# Minibinder substitutions against a Streptomyces BD-FAE-like domain-containing protein

Target sequence: MSQDERKALLALDPVPPERQEKYGPHPSQVIDLYGENAPGGRIVLLHGGFWREEWDRTHLSPFAAALAGQGMRVALVEYRRVGGGGGWPATVEDVDAALEHLGAPASVLFGHSAGGHLALWAAAKRERAAGRVVVAAPLADLARAHELRLDGDSVAAFLGGEEKVETTSWDADPMRLLPRIPVEILHGTADKEVPIELSRRYANNWGGRLHLLPGVGHYAPITPRTPAFDVLVRSLR

Starting binder sequence: SLFMDFYNQAEGDDDSPQNVARRVRIAIYRLAEASGFDSGQTKILHDSIMALNDAGVSVEEIAERADALAEELKQ

Predicted complex (target, then binder):
Amino acid sequence: MSQDERKALLALDPVPPERQEKYGPHPSQVIDLYGENAPGGRIVLLHGGFWREEWDRTHLSPFAAALAGQGMRVALVEYRRVGGGGGWPATVEDVDAALEHLGAPASVLFGHSAGGHLALWAAAKRERAAGRVVVAAPLADLARAHELRLDGDSVAAFLGGEEKVETTSWDADPMRLLPRIPVEILHGTADKEVPIELSRRYANNWGGRLHLLPGVGHYAPITPRTPAFDVLVRSLR
Amino acid sequence: SLFMDFYNQAEGDDDSPQNVARRVRIAIYRLAEASGFDSGQTKILHDSIMALNDAGVSVEEIAERADALAEELKQ
Repeated sequence: MSQDERKALLALDPVPPERQEKYGPHPSQVIDLYGENAPGGRIVLLHGGFWREEWDRTHLSPFAAALAGQGMRVALVEYRRVGGGGGWPATVEDVDAALEHLGAPASVLFGHSAGGHLALWAAAKRERAAGRVVVAAPLADLARAHELRLDGDSVAAFLGGEEKVETTSWDADPMRLLPRIPVEILHGTADKEVPIELSRRYANNWGGRLHLLPGVGHYAPITPRTPAFDVLVRSLR
Repeated sequence: SLFMDFYNQAEGDDDSPQNVARRVRIAIYRLAEASGFDSGQTKILHDSIMALNDAGVSVEEIAERADALAEELKQ
């Protein structure tokens, strides 16, 4: 199921942006813009991939284009990642810089998976980042994600090493960061990449709205023309 | 009590142990923020106050101890 969803997502061709803006000198410090003629505030997107250099923003570009095709104004953010000059804190410094570059608060700040972690971090650190935060299958509990060895040692690699997970989590882990922006979570019950347990733990800790998607895996919510995508789009409006 | 003010502001309409613990946790983090605490000071406040909550100490007594501990940690 998750393998089928991953395959379906990756079979989609990346969609080039209408315009790209740089928010810093590093090649990863770019924002791809879609639907710029649409009225209103932007939907800002933070992509997943366990903060690793191997997973750039392009797998989320069909999602960005589909939202723009439905009349939304979309900013797809890239950031420095582990293996390409990123990791803690450089990755979140880039998220902060991208939001500052865009100027006006987003109508929605959206994150998927590791990008969901980044959106939840921003919800705690930047009260004026957005009107609300929506996350799909977020890495909402870094300590627990590490305990479960999700994607191997990726949490430790992001936080700067195994020895730093305990102490750095108090600055980086959404479970230790009180959100200042309303948070809505969508999570598939069949997700094999990020267990729904993480979203349940986050919602238990801080409150907020948790939507469980029965039988849905990790990738369907961000894959255009799926029922899970349609549910997610309603949360973004 | 500053802690008690934050606790009363936290959303929740029932007195289930889960909702009380959530509101206590929110109040801890708001008190830490109001106190200008770094992550280490926040951890000390959190661990101390959640231990009281886990032991069934009333929110009123927790509030008094949390405010006092926060003042001590500011040094």

Nothing was tested at the bench; all structures and effects on binding are a model's predictions.

## R22W

With R22W introduced, the predicted complex was much weaker, and the starting sequence remained the working design. Arg22, in the binder's second helix, had rested against the target's Asn205 and Trp206. The tryptophan candidate could not be placed on the target with confidence. A rigid, uncharged ring may be a poor replacement for a flexible side chain that can lie along Trp206 while keeping its charged tip in water.

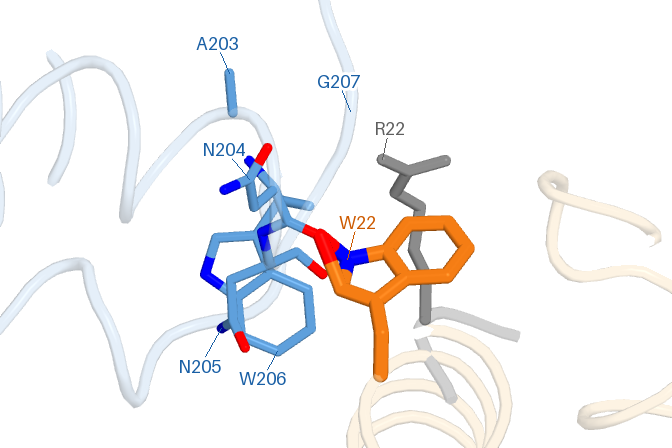
R22W near the target's Asn205 and Trp206, with the old side chain in gray, the new one in orange and target residues in blue. Throughout, dashed lines are the polar contacts of just the one model drawn; a bond that most other predictions lack is treated as absent in the text.

## R25Y+E33D+K43H

For R25Y+E33D+K43H, expected binding was weaker than the working design's, and the candidate was dropped. In the binder's second helix, Arg25 had hydrogen-bonded to the target's Asn205 and touched Trp206, while Glu33 formed a salt bridge with the target's Arg180. Lys43, in the third helix, had lain against the target's Trp170. No reliable binding mode emerged. Each substitution altered a side chain's reach or flexibility, so the loss could not be assigned to any one.

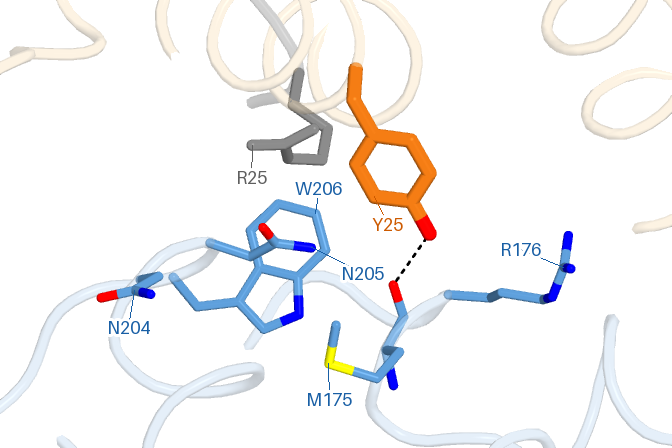
The R25Y substitution near the target's Asn204, Asn205 and Trp206.

## Y29D+R30I+T42W

After Y29D+R30I+T42W, the complex was predicted to form far less readily, and none of the substitutions was kept. The binder's Tyr29 had sat among the target's Trp170, Arg176, Leu178 and Trp206. Binder Arg30 had touched Leu178, and Thr42 only grazed Trp170. The candidate's position on the target was uncertain. A charged aspartate in largely hydrophobic surroundings was a plausible liability, as was a bulky tryptophan beside Trp170, but neither was isolated.

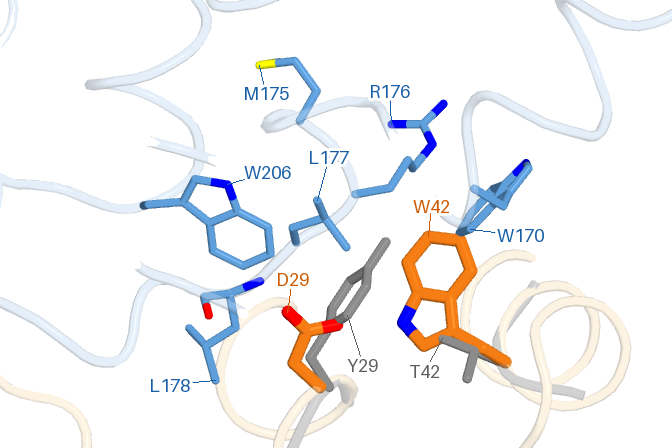
Y29D and T42W laid onto the earlier design's pose, near the target's Trp170, Arg176, Leu178 and Trp206.

## I26Y+R30D+K43Y

Introducing I26Y+R30D+K43Y gave a much weaker modelled complex, so the working design stood. The binder's Ile26 had nestled against the target's Leu178 and Trp206, and Lys43 against Trp170. Binder Arg30 lay close to the target's Arg180, so an aspartate might have relieved charge repulsion. Any such benefit was invisible in a candidate with no dependable docking, perhaps because the tyrosines crowded the interface.

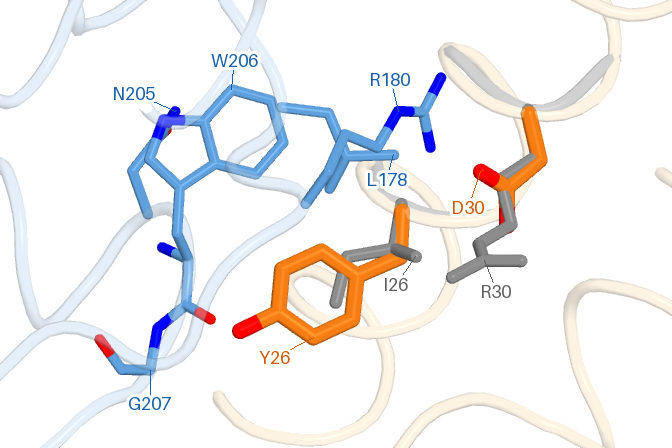
I26Y and R30D laid onto the earlier design's pose, near the target's Leu178, Arg180 and Trp206.

## R22E+I26V+E33D

We expected R22E+I26V+E33D to bind far more weakly than the working design, and it was set aside. The candidate had no well-defined placement. It reversed the charge beside the target's Asn205 and Trp206, trimmed the side chain touching Leu178, and shortened the acid that paired with Arg180. Even conservative substitutions can open gaps, although their share of this loss was unknown.

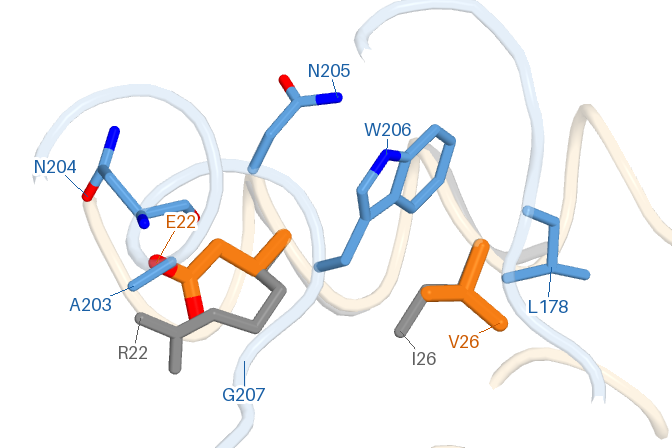
R22E and I26V laid onto the earlier design's pose, near the target's Leu178, Asn205 and Trp206.

## E33Q

With E33Q, the complex was predicted to form about as readily as before, and the substitution was not adopted. The binder's Glu33 had formed a salt bridge with the target's Arg180; glutamine, similar in size but neutral, simply rested against that arginine. The charge pair apparently added little in this design, as is common where water competes for both partners.

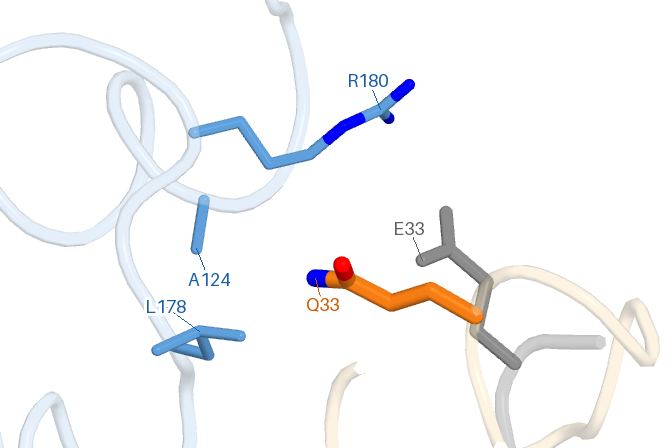
E33Q near the target's Leu178 and Arg180.

## Y29H

When Y29H was introduced, the predicted complex was much tighter, and this candidate became the working design. The binder's Tyr29 had touched the target's Trp170, Arg176, Leu178 and Trp206. Histidine kept the contacts with Leu178 and Trp206, gave up the one with Trp170, and hydrogen-bonded to the backbone of Arg176. Meanwhile, the binder's Thr42 settled against Trp170. The smaller ring may have allowed a closer fit while still covering the hydrophobic surface.

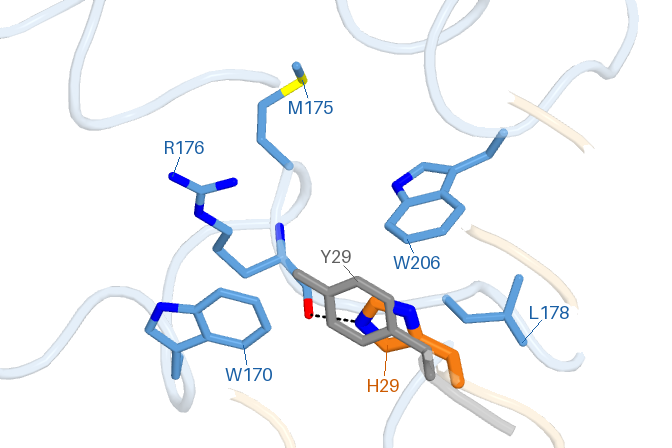
Y29H among the target's Trp170, Arg176, Leu178 and Trp206.

## Q9A+E33Q+D47M

For Q9A+E33Q+D47M, expected binding was stronger than that of the Y29H working design, and all three substitutions were carried forward. Binder position 9, in the first helix, had no persistent target contact before or after. Position 47, in the third, only brushed the target's Trp170 as either aspartate or methionine.

The clearest change was at binder position 33. Glutamate had paired with the target's Arg180 but also lay near the like-charged Glu127. Glutamine removed that repulsion, stayed against Arg180 and hydrogen-bonded to the backbone of Leu178. The binder's His29 lost its hydrogen bond to Arg176, suggesting that this bond was dispensable. Since E33Q alone had made little difference earlier, the gain could not be credited to it alone.

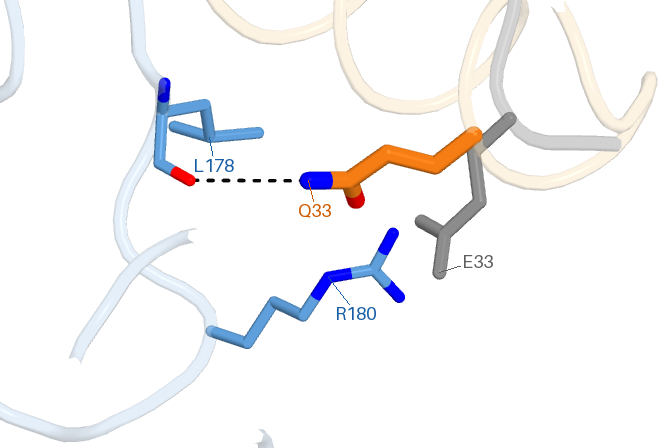
The E33Q substitution near the target's Leu178 and Arg180.

## K43L

After K43L, the complex was predicted to form far less readily, and lysine was retained. Both side chains at binder position 43 lay against the target's Trp170, so the contacts did not explain the drop. Lysine's long reach or positive charge may have mattered near the target's acidic Glu166 and Asp171, although no salt bridge was seen.

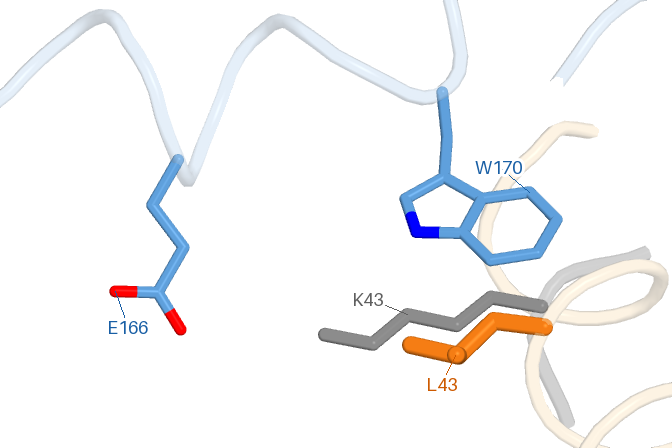
K43L near the target's Glu166 and Trp170.

## R22M+I26M+R30K

Introducing R22M+I26M+R30K left the modelled complex much weaker, and the candidate was discarded. In the working design, the binder's Arg22 touched the target's Asn205, Ile26 touched Leu178 and Trp206, and Arg30 touched Leu178. The replacements were chemically fairly mild, yet no trustworthy arrangement was found. This face of the second helix may depend on exact side-chain shape.

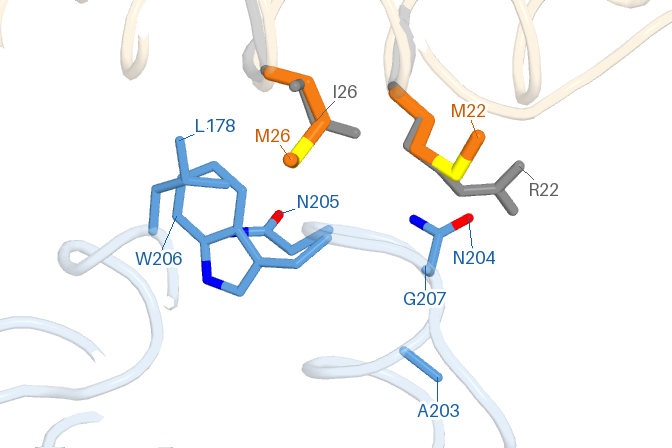
I26M and R22M laid onto the earlier design's pose, near the target's Leu178, Asn205 and Trp206.

## I26A

For I26A, we expected far weaker binding than the working design's, so isoleucine stayed. The binder's Ile26 had spanned the target's Leu178 and Trp206, and the alanine candidate could not be docked reliably. A methyl group probably left too much of that hydrophobic patch uncovered. Bulk alone might not suffice either, since the tyrosine, valine and methionine candidates had also lost ground, albeit alongside other substitutions.

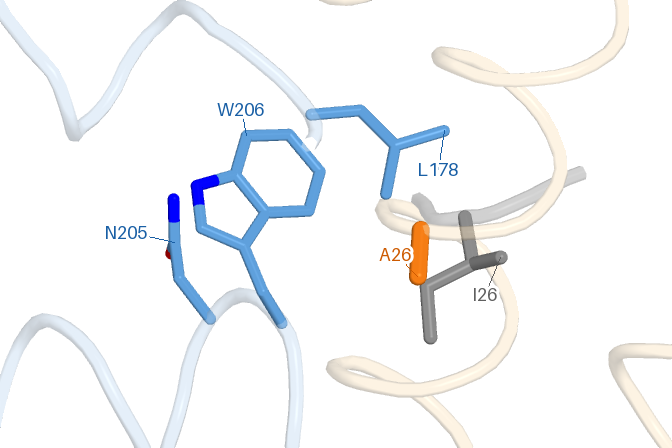
I26A laid onto the earlier design's pose, near the target's Leu178 and Trp206.

## H46V

With H46V, the complex was predicted to form much less readily, and the substitution was rejected. His46, in the binder's third helix, had leaned on the target's Trp170. Valine met the target's Trp206 instead, as the binder shifted position. Binder Arg25 lost its hydrogen bond to the target's Asn205 backbone, Ile26 left the target's Leu178, and Gln33 lost its bond to the Leu178 backbone. The histidine ring thus seemed to help hold the whole interface in register.

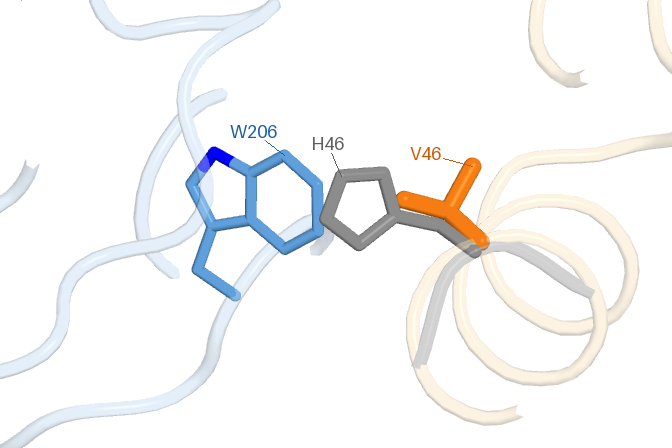
H46V near the target's Trp206, with the old binder laid onto the new pose.

## K43H

When K43H was introduced alone, the predicted complex was much weaker, and the working design was unchanged. The binder's Lys43 had lain along the target's Trp170, whereas the histidine candidate had no clear binding position. Like leucine, histidine is shorter than lysine and usually uncharged, and its ring apparently offered no compensation.

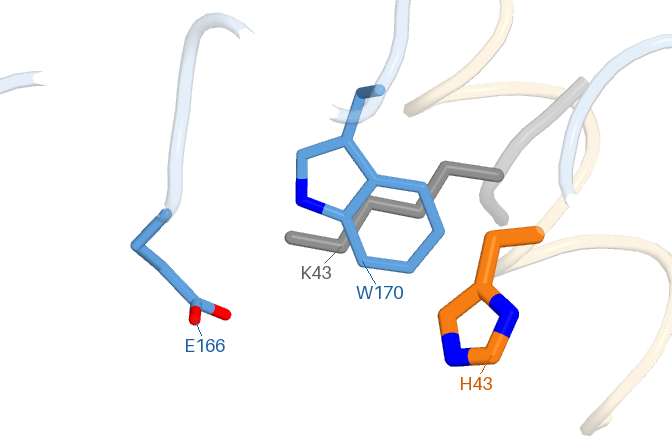
K43H near the target's Glu166 and Trp170.

## H29S

For H29S, expected binding was far weaker than the working design's, and histidine was kept. Serine at binder position 29 still touched the target's Leu178 and Trp206, so the identity of the partners did not account for the loss. It presumably covered much less of them. Together with Y29H, this suggested a preference for intermediate size, with tyrosine too large and serine too small.

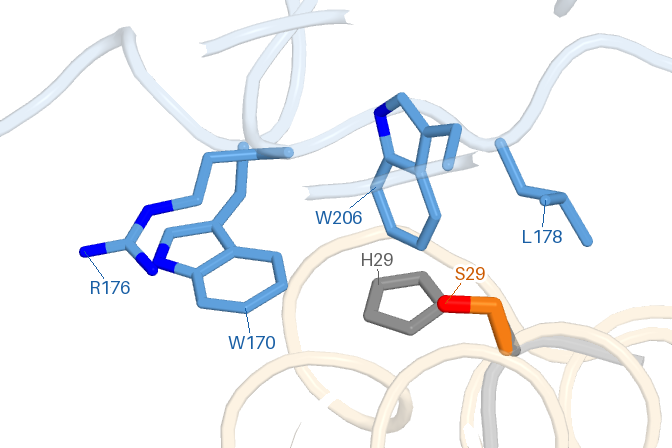
H29S among the target's Trp170, Arg176, Leu178 and Trp206.

## Q33E

After Q33E, the complex was predicted to form far less readily, so glutamine remained. The binder's Gln33 had hydrogen-bonded to the backbone of the target's Leu178 and rested against Arg180. With glutamate, the binding mode became uncertain. Glutamate lacks the amide's hydrogen-bond donor and could have renewed the repulsion with the target's Glu127. However, it had been tolerated before Q9A and D47M arrived, so the preference appeared to depend on the rest of the binder.

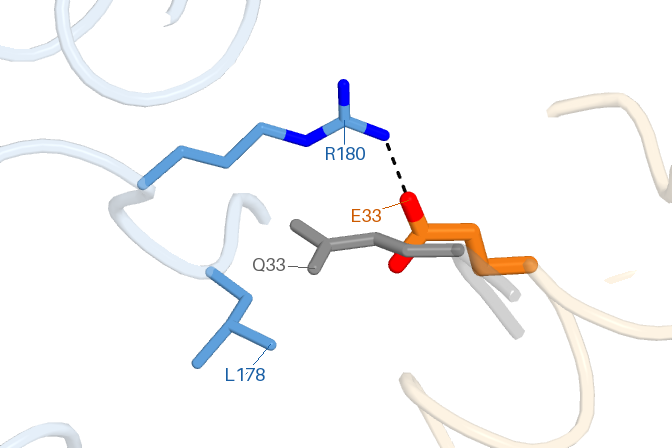
Q33E near the target's Leu178 and Arg180.

## K43V

Introducing K43V made the modelled complex much weaker, and the candidate went no further. Valine at binder position 43 preserved lysine's contact with the target's Trp170, as leucine had. Again, merely touching the tryptophan was not enough, consistent with a need for length or positive charge. Valine's low helix propensity may have added to the cost.

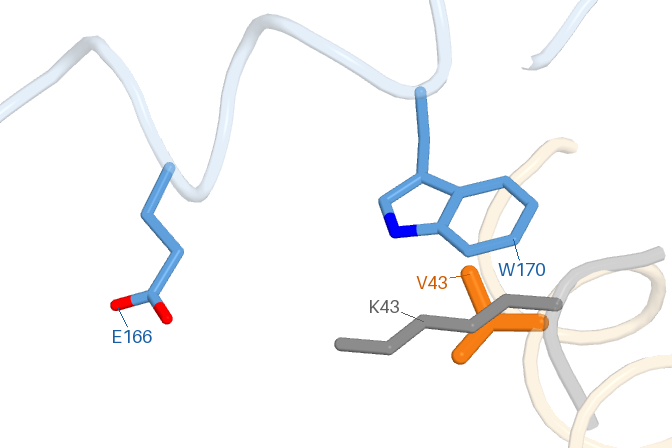
K43V near the target's Glu166 and Trp170.

## Q18H+R22I+R30M

We expected Q18H+R22I+R30M to bind far more weakly than the working design, and it was not taken up. The binder's Gln18 had only skimmed the target's Asn204, while Arg22 touched Asn205 and Arg30 touched Leu178. No convincing placement was obtained. Losing the arginines seemed a likelier cause than changing the peripheral glutamine, but this candidate could not separate them.

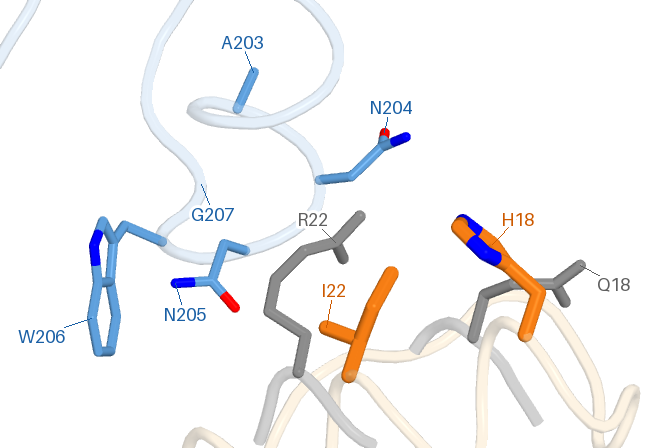
R22I and Q18H near the target's Asn204, Asn205 and Trp206.

## R22V+R25N+H29N

With R22V+R25N+H29N, the complex was predicted to form much less readily, and the working design was retained. The binder's Arg25 had hydrogen-bonded to both the side chain and backbone of the target's Asn205 and lain against Trp206. Binder Arg22 had also touched Asn205, and His29 had covered Leu178 and Trp206. The candidate's docking was unresolved. All three replacements were smaller and may have fallen short of those partners.

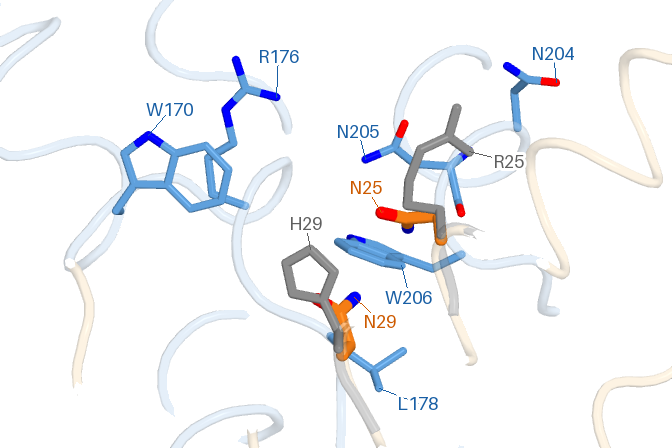
R25N and H29N laid onto the earlier design's pose, near the target's Leu178, Asn205 and Trp206.

## The best design and what the target favored

The best design carried Q9A+Y29H+E33Q+D47M. It was predicted to bind far better than the starting binder, with a confidently modelled interface.

Final binder sequence: SLFMDFYNAAEGDDDSPQNVARRVRIAIHRLAQASGFDSGQTKILHMSIMALNDAGVSVEEIAERADALAEELKQ

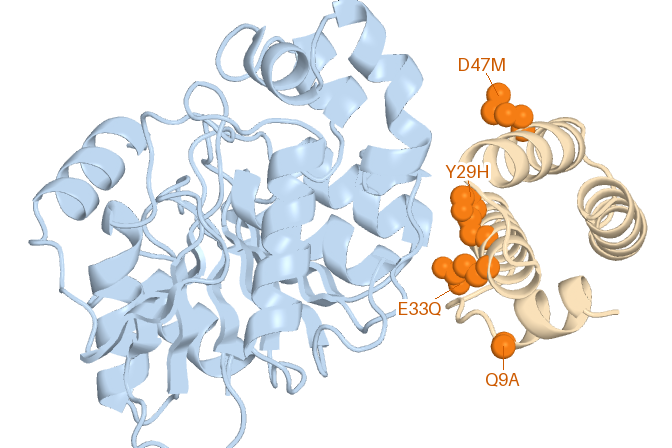
The whole final complex, with the target in pale blue, the binder in pale orange and side chains that differ from the start as orange spheres.

The predictions favored a second helix fitted closely to the target's Leu178 and Trp206, using a branched hydrophobic residue at binder position 26 and a compact ring at 29, namely isoleucine and histidine. Beside them, binder Arg22 and Arg25 met the target's Asn205, with Arg25 supplying hydrogen bonds, and Arg30 lay against Leu178. Arginine was the safest choice at all three, though only position 22 was changed in isolation. At 33, the final design favored a neutral amide able to bond with the target's Leu178 backbone over a salt bridge to Arg180.

On the third helix, the predictions favored keeping the binder's Ser39, Thr42, Lys43 and His46 around the target's Trp170. Ser39 also hydrogen-bonded to the target's Asp171 but was never varied. Position 43 appeared to need a long, positively charged side chain, and 46 did better with a ring than with valine. The models argued against very small residues at 26 or 29, tryptophan at 22, and short hydrophobic replacements at 43 or 46, even where these still touched the target.